Engineer: Which surface does this minibinder cover? The target is a PEX1 N-terminal C-lobe domain-containing protein from flowering plants.

Target sequence: MAALPRSLFLIQALQSTAGGFLPAVVSLELRSNSGASWNLAWSGSASKSLAIEIDQRLAECISLPSGTKVQVKAIGNLPKASIVSIEPNSEDDWEILELNSEAAEEVILKQVGIVFKGMKFPLWLHGHIVVEFIVVSTSPNLPVVQLVPGTEVTVGKKSE

Starting binder: GLSKKEALEVLKKLYLKGKDHEVILKVVPKEELEKQEKILRKDFAKNIAEKYYKKIFGKDKSKEEIKKAFEEAEKEMDKIFDKYFN

Computed backbone of the complex, before any changes:
């Protein structure tokens, strides 16, 4: 998830507010001058600095370099996912997941706010082990959906 | 007065238009991030959104009134941040 500088936070929060409430999760679109773009969850965190703060592991998963200059657009009221299919991103991630599948099920809805097809994301298990996933599909099949209590998250089976 | 869309454009023009924001990478303990989000959301709803939403998006607001109300909201956010980051 991302944290926004104070003025950007306030404008985006007021823009996203309906009836005085900030939505639980907002999609941020970050766009660079080169035309590259990234989608992230924003849940209302504010940065202490004048910069957008992003978790290093998440930034690595989405290929967002430190120092990138972006313009920000926030979108609230995201569609709720009924089903999301994910797979571990590498053979090492498959091995970690096979040993920790119950832990992954316990934390995924707590750690992941939004997804879209093809999104890579980290998941922290037991507070320190990291498994990287890729989103294979979502239902509904829309550009960005949110994970909520009741969303069914399925893990693909390892090919033989 | 200005519509919500027009008021947002005034604020974006005054404070954000043409500005790029630098991304920095940070390792933050997940517990601290969750605590900040929960507290900021509650304080934002109670002390900022309810108090300043109508002052910014209300009927018959001039650009100067919108600017003044937003700057007051920023000062309140600074107090909230100082409470939780110091």
């Amino acid at each position: 998830m991302a944290a926004l500088p104070r003025s950007l936070f306030l404008i985006q929060a007021l823009q996203s507010t309906a009836g005085g409430f900030l939505p639980a999760v907002v999609s941020l679109e970050l766009r660079s001058n080169s035309g590259a773009s990234w989608n992230l969850a924003w849940s209302g965190s504010a940065s202490k600095s004048l910069a957008i703060e992003i978790d290093q592991r998440l930034a690595e998963c989405i290929s967002l370099p430190s120092g990138t200059k972006v313009q920000v657009k926030a979108i609230g009221n995201l569609p709720k996912a009924s089903i999301v299919s994910i797979e571990p991103n590498s053979e090492d991630d498959w091995e970690i997941l096979e040993l920790n599948s119950e832990a992954a099920e316990e934390v995924i809805l707590k750690q992941v706010g939004i997804v879209f097809k093809g999104m890579k994301f980290p998941l922290w298990l037991h507070g320190h082990i990291v498994v990287e996933f890729i989103v294979v599909s979502t239902s509904p099949n829309l550009p960005v959906v949110q994970l909520v209590p009741g969303t069914e998250v399925t893990v693909g089976k390892k090919s033989e | 007065g200005l519509s919500k869309k027009e008021a947002l454009e005034v604020l974006k023009k005054l404070y954000l238009k043409g500005k790029d924001h630098e991304v920095i990478l940070k390792v933050v303990p997940k517990e601290e991030l969750e605590k900040q989000e929960k507290i900021l959301r509650k304080d934002f709803a109670k002390n900022i959104a309810e108090k300043y939403y109508k002052k910014i998006f209300g009927k018959d607001k001039s650009k100067e009134e919108i600017k003044k109300a937003f700057e007051e909201a920023e000062k309140e956010m600074d107090k909230i941040f100082d409470k939780y980051f110091n």

Analyst: It covers a largely hydrophobic helix and the exposed strand edges nearby. Binder helices rest on the former, and a binder strand pairs with the latter. All structures and outcomes here are computed, not measured.

Engineer: Is binding tighter or looser after the binder replacements Glu22→Thr/Val23→Ile/Glu74→Asp?

Analyst: Looser, by prediction. Strand residues Glu22 and Val23 pair with the target's backbone, while helical Glu74 hydrogen-bonds to target Ser7. Isoleucine may crowd the strand, or aspartate may fall short, but there is no reliable pose to tell.

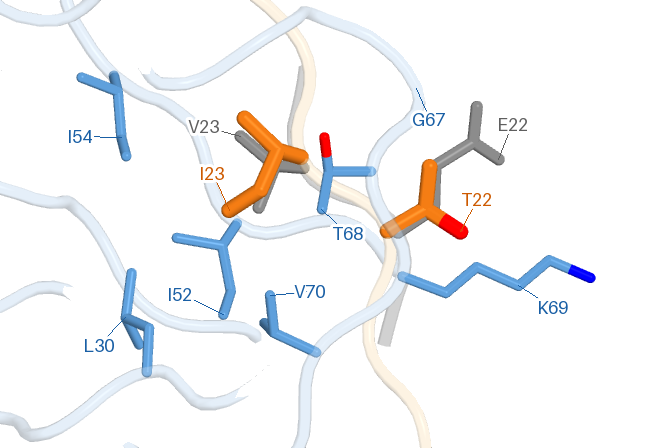
Val23→Ile and Glu22→Thr near target Ile52, Ile54 and Val70, with old side chains gray, new ones orange and target residues blue. Throughout, dashed lines are the polar contacts of just the one model drawn; the text follows the consensus of the predictions, so the two can differ.

Engineer: Which way does binding move with Asp20→Leu/Leu33→Tyr/Glu37→Tyr?

Analyst: Downward, as modelled. Loop residue Asp20 hydrogen-bonds to target Asn33, and Glu37 to target Ser43 and Ser45. The mutant's placement is uncertain, but losing those carboxylates and adding two rings could disrupt these polar contacts.

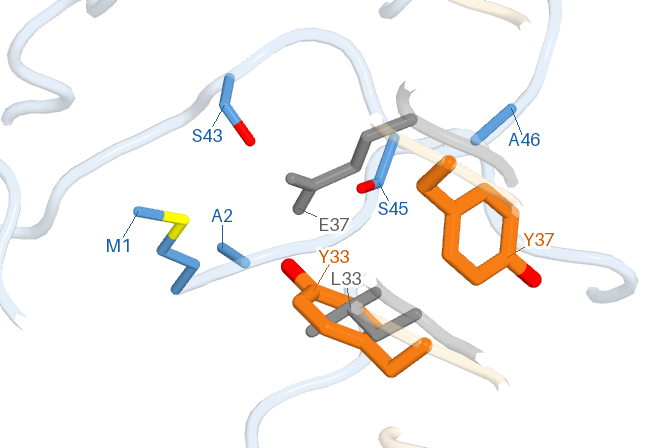
Leu33→Tyr/Glu37→Tyr laid onto the earlier pose, near target Ser43 and Ser45.

Engineer: Does Val23→Thr/Arg41→His compromise binding?

Analyst: No, predicted binding is about the same. The pose shifts, and Thr23 trades valine's packing on target Ile54, Leu64 and Val70 for target Ile52 and a hydrogen bond to target Leu50's backbone. That may offset the loss of Arg41's hydrogen bonds. Neither replacement is kept.

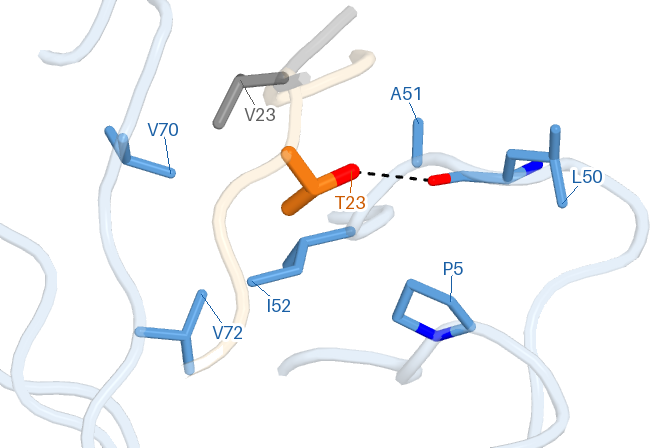
Val23→Thr near target Leu50, Ile52 and Val70, with the old binder laid onto the new pose.

Engineer: How does His21→Asn/Leu25→Met/Asp43→Tyr fare?

Analyst: It fares better in the prediction and becomes the working design. The binder strand appears to slide by two residues. Where Leu25 lies against target Gln56, Ala59 and Ser66, Met25 enters Val23's former site, among target Leu30, Ile52, Ile54, Leu64 and Val70. Flexible methionine plausibly fills this hydrophobic pocket well, though its effect isn't isolated. Asn21 bonds to target Val72's backbone, and position 43 makes no lasting contact.

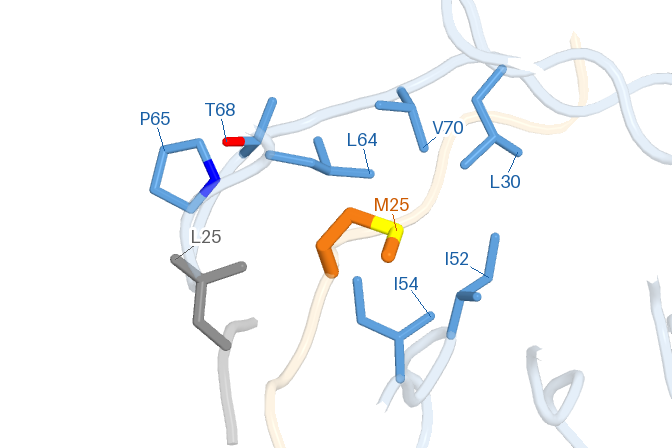
Leu25→Met among target Leu30, Ile54 and Leu64, with the old binder laid onto the new pose.

Engineer: Tighter or looser after Lys12→Phe/Glu37→Lys/Glu74→Leu?

Analyst: Neither, as computed, so the working design stays. Leu74 loses a salt bridge to target Arg6 and a hydrogen bond to target Ser7 but rests against both, perhaps compensating. Phe12 keeps lysine's contact with target Ile11, and position 37 remains peripheral.

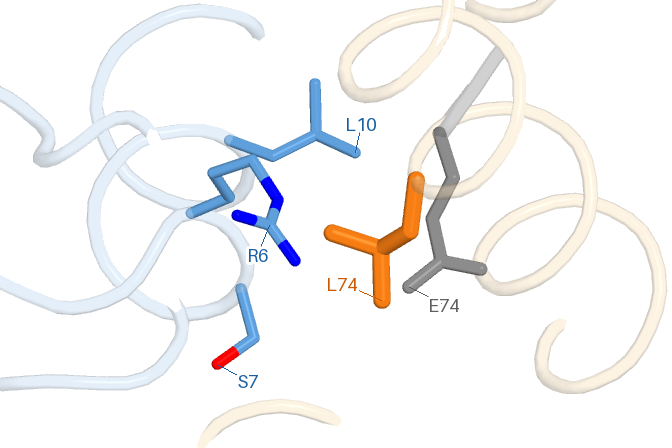
Glu74→Leu beside target Arg6, Ser7 and Leu10.

Engineer: Where does Val23→Met/Ile48→Met/Phe85→Lys take binding?

Analyst: Downward, in the prediction. Val23 now sits against target Ile52, and Phe85 against target Lys48. Methionine may suit that strand position less well, and lysine could repel lysine, though no dependable pose emerges.

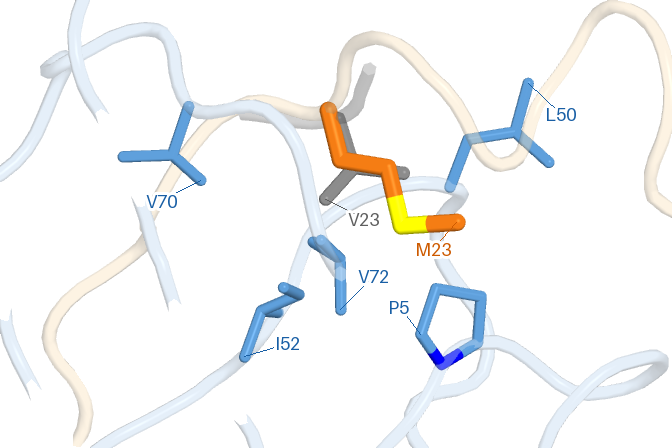
Val23→Met near target Ile52, Val70 and Val72.

Engineer: Does Ala73→Glu/Asp78→Pro compromise binding?

Analyst: Yes, predicted binding is far worse. Proline removes Asp78's salt bridge with target Arg6 and probably distorts the binder's last helix, while Glu73 brings charge near target Leu10. The mutant can't be placed with confidence.

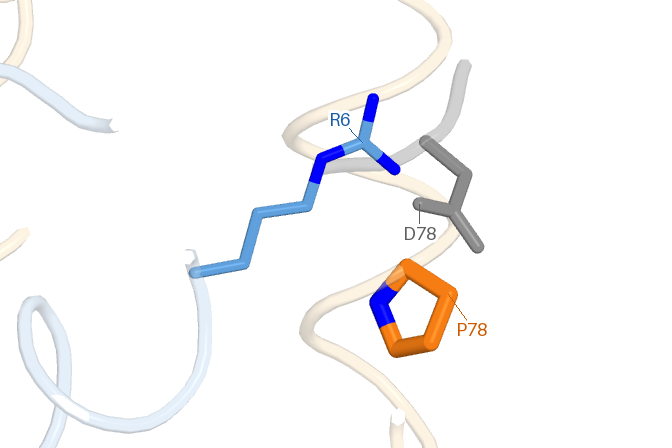
Asp78→Pro beside target Arg6.

Engineer: How does Val27→Thr/Met77→Asp compare with the working design?

Analyst: It is predicted to fare worse. Val27 touches target Gln56 and Ser66, and Met77 covers target Arg6, Phe9 and Leu10. The new pose is uncertain, but a short, charged aspartate seems poor cover for that mostly oily patch.

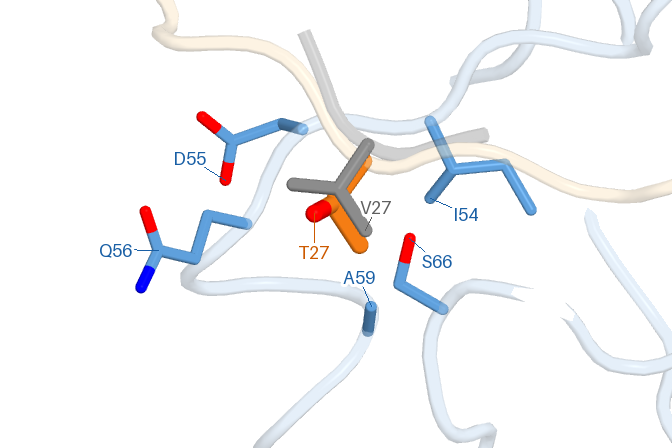
Val27→Thr near target Gln56, Ala59 and Ser66.

Engineer: Tighter or looser with Asp20→Thr/Phe44→Leu/Ala73→Ile?

Analyst: Looser, as modelled. Loop residue Phe44 spans target Phe9, Ala13, Leu14 and Leu22, and the smaller leucine no longer reaches Leu14. Ile73 gains packing on target Leu10, apparently too little to compensate, while Thr20 has no stable contact.

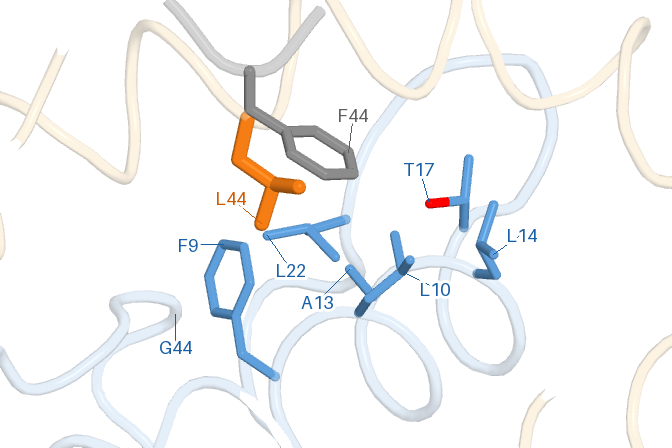
Phe44→Leu among target Phe9, Ala13, Leu14 and Leu22.

Engineer: Which direction does binding move with Arg41→Ile/Tyr53→Trp?

Analyst: Downward, by prediction, with no trustworthy pose. Isoleucine can't reproduce Arg41's hydrogen bonds to the target backbone at Leu22, Pro23, Ala24 and Ser43. Yet the earlier histidine mutant tolerates losing arginine, so tryptophan's bulk where Tyr53 meets target Leu14 and Thr17 may also matter.

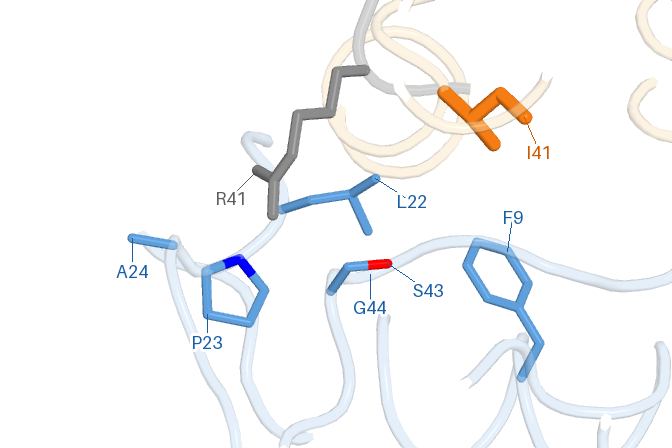
Arg41→Ile laid onto the earlier pose, near target Leu22, Pro23 and Ser43.

Engineer: Does Ile24→Thr/Phe70→Asp weaken binding?

Analyst: Yes, it is expected to. Ile24 lies on target Gly67 and Lys69, and Phe70 on target Ser7, Leu10 and Ile11. Both replacements remove nonpolar surface, and burying aspartate is probably costly, although the resulting arrangement is unclear.

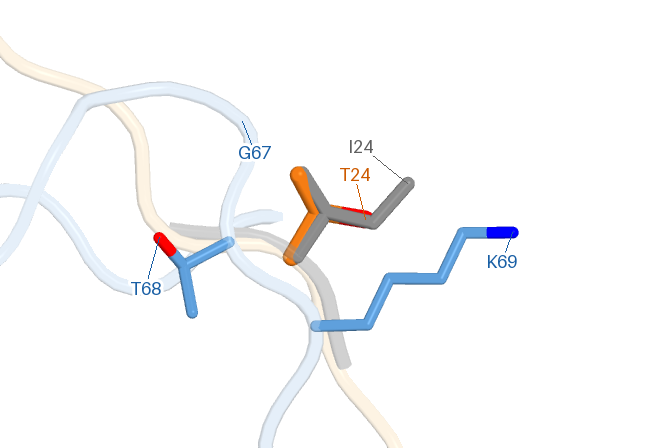
Ile24→Thr beside target Gly67, Thr68 and Lys69.

Engineer: Briefly, how does Ile56→Phe/Met77→Glu fare?

Analyst: Worse, as computed. Phe56 gains packing on target Leu14, but Glu77 loses target Arg6 and Phe9, keeping only Leu10. Both mutants with an acid at 77 decline, which suggests a hydrophobic preference despite the nearby arginine.

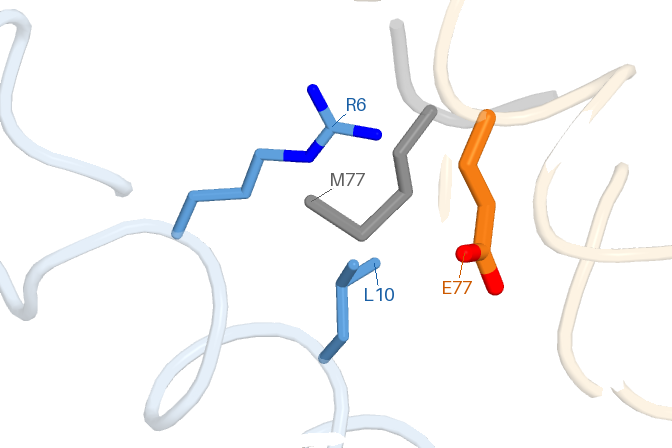
Met77→Glu near target Arg6 and Leu10, with the old binder laid onto the new pose.

Engineer: Tighter or looser after Ala49→Leu/Glu74→Gly?

Analyst: Far tighter in the prediction, and this becomes the working design. Leu49 exchanges alanine's contact with target Gly20 for a light brush against target Leu14 and Thr17. Gly74 gives up glutamate's interactions and makes only a backbone hydrogen bond to target Arg6. Elsewhere, binder Leu8 reaches target Leu14 and binder Lys12 bonds to target Gln15. These contacts don't explain so large a gain.

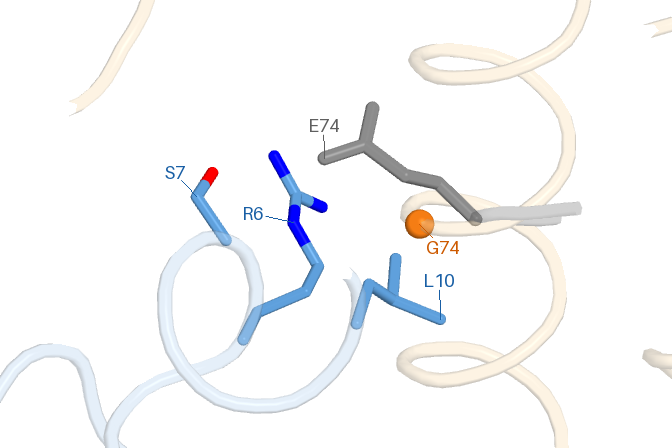
Glu74→Gly beside target Arg6, Ser7 and Leu10.

Engineer: Which way does binding go with Lys26→Tyr/Leu40→His?

Analyst: Predicted binding stays flat, and neither is kept. Tyr26 preserves backbone pairing with target Ile52 and Ile54, and His40, like leucine, rests on target Phe9 and Ser45. Retaining those contacts may explain the tolerance.

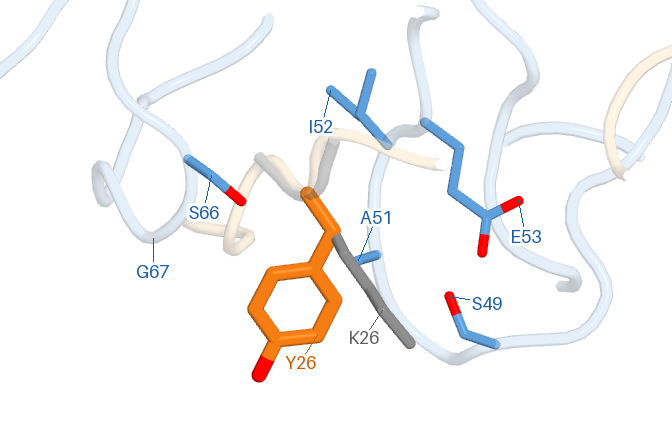
Lys26→Tyr near target Ala51, Ile52 and Gly67.

Engineer: Does Lys4→Met/Glu22→His/Gln36→Tyr compromise binding?

Analyst: Yes, as modelled. Gln36, in the second helix, hydrogen-bonds to target Glu53 and the backbone of target Lys48, whereas tyrosine merely leans on that lysine. Met4 also loses contact with target Ala18. His22's added packing on the target strand apparently doesn't cover the losses.

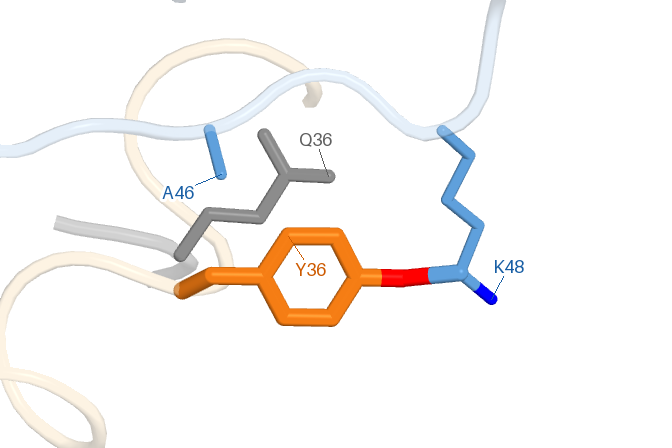
Gln36→Tyr near target Ala46 and Lys48, with the old binder laid onto the new pose.

Engineer: How does Lys30→Val/Gln36→Glu do against the target?

Analyst: Far worse, by prediction. Valine may not reach target Trp124 as Lys30 does, and Glu36 would put a negative charge beside target Glu53. Repulsion is plausible, but there is no reliable pose to support it.

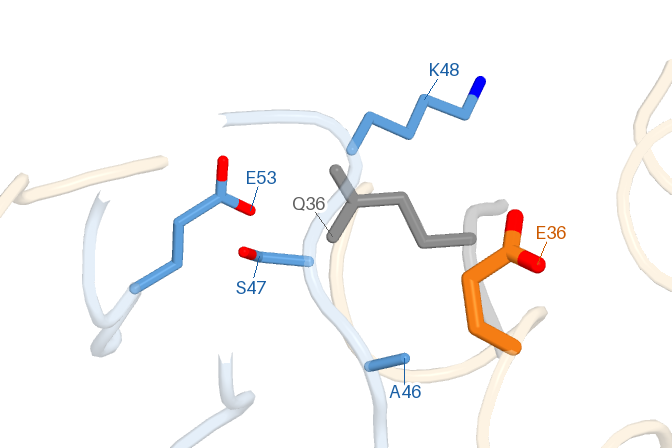
Gln36→Glu near target Ser47, Lys48 and Glu53.

Engineer: Tighter or looser after Ala45→Asn/Gly74→Glu?

Analyst: Tighter, as computed, and both are kept. Unlike glycine, Glu74 packs against target Arg6 and Leu10 and hydrogen-bonds to target Ser7, and it may steady its helix. Loop position 45 has no consistent contact either way. This hints that Leu49 drives the earlier gain, though no mutant isolates it.

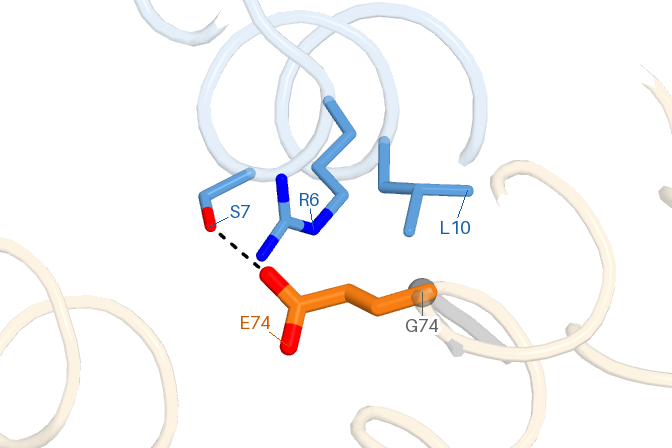
Gly74→Glu beside target Arg6, Ser7 and Leu10.

Engineer: Which design is best overall?

Analyst: This last one, carrying His21→Asn/Leu25→Met/Asp43→Tyr/Ala45→Asn/Ala49→Leu. It is predicted to bind far better than the start, with a confidently modelled interface.

Final binder: GLSKKEALEVLKKLYLKGKDNEVIMKVVPKEELEKQEKILRKYFNKNILEKYYKKIFGKDKSKEEIKKAFEEAEKEMDKIFDKYFN

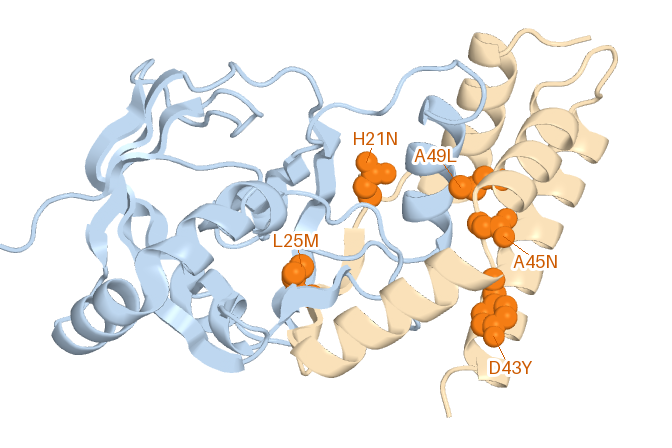
The final complex, with the target pale blue, the binder pale orange and side chains that differ from the start as orange spheres.

Engineer: What does this target want from a binder?

Analyst: The predictions favor a binder strand paired with the backbone of target Ile52, Ile54 and Val70, with valine at 23 and methionine at 25 filling the hydrophobic pocket. Over the target helix, they favor large nonpolar or aromatic binder residues: Phe44, Leu49, Tyr53, Phe70 and Met77. Around these, binder Asp78 pairs with target Arg6, Glu74 bonds to target Ser7, though that position tolerates change, and neutral Gln36 bonds to target Glu53.

Because the replacements come in groups, each preference is an inference. The predictions argue against acids at binder positions 36, 70 and 77, a smaller side chain at 44, and proline within the last helix.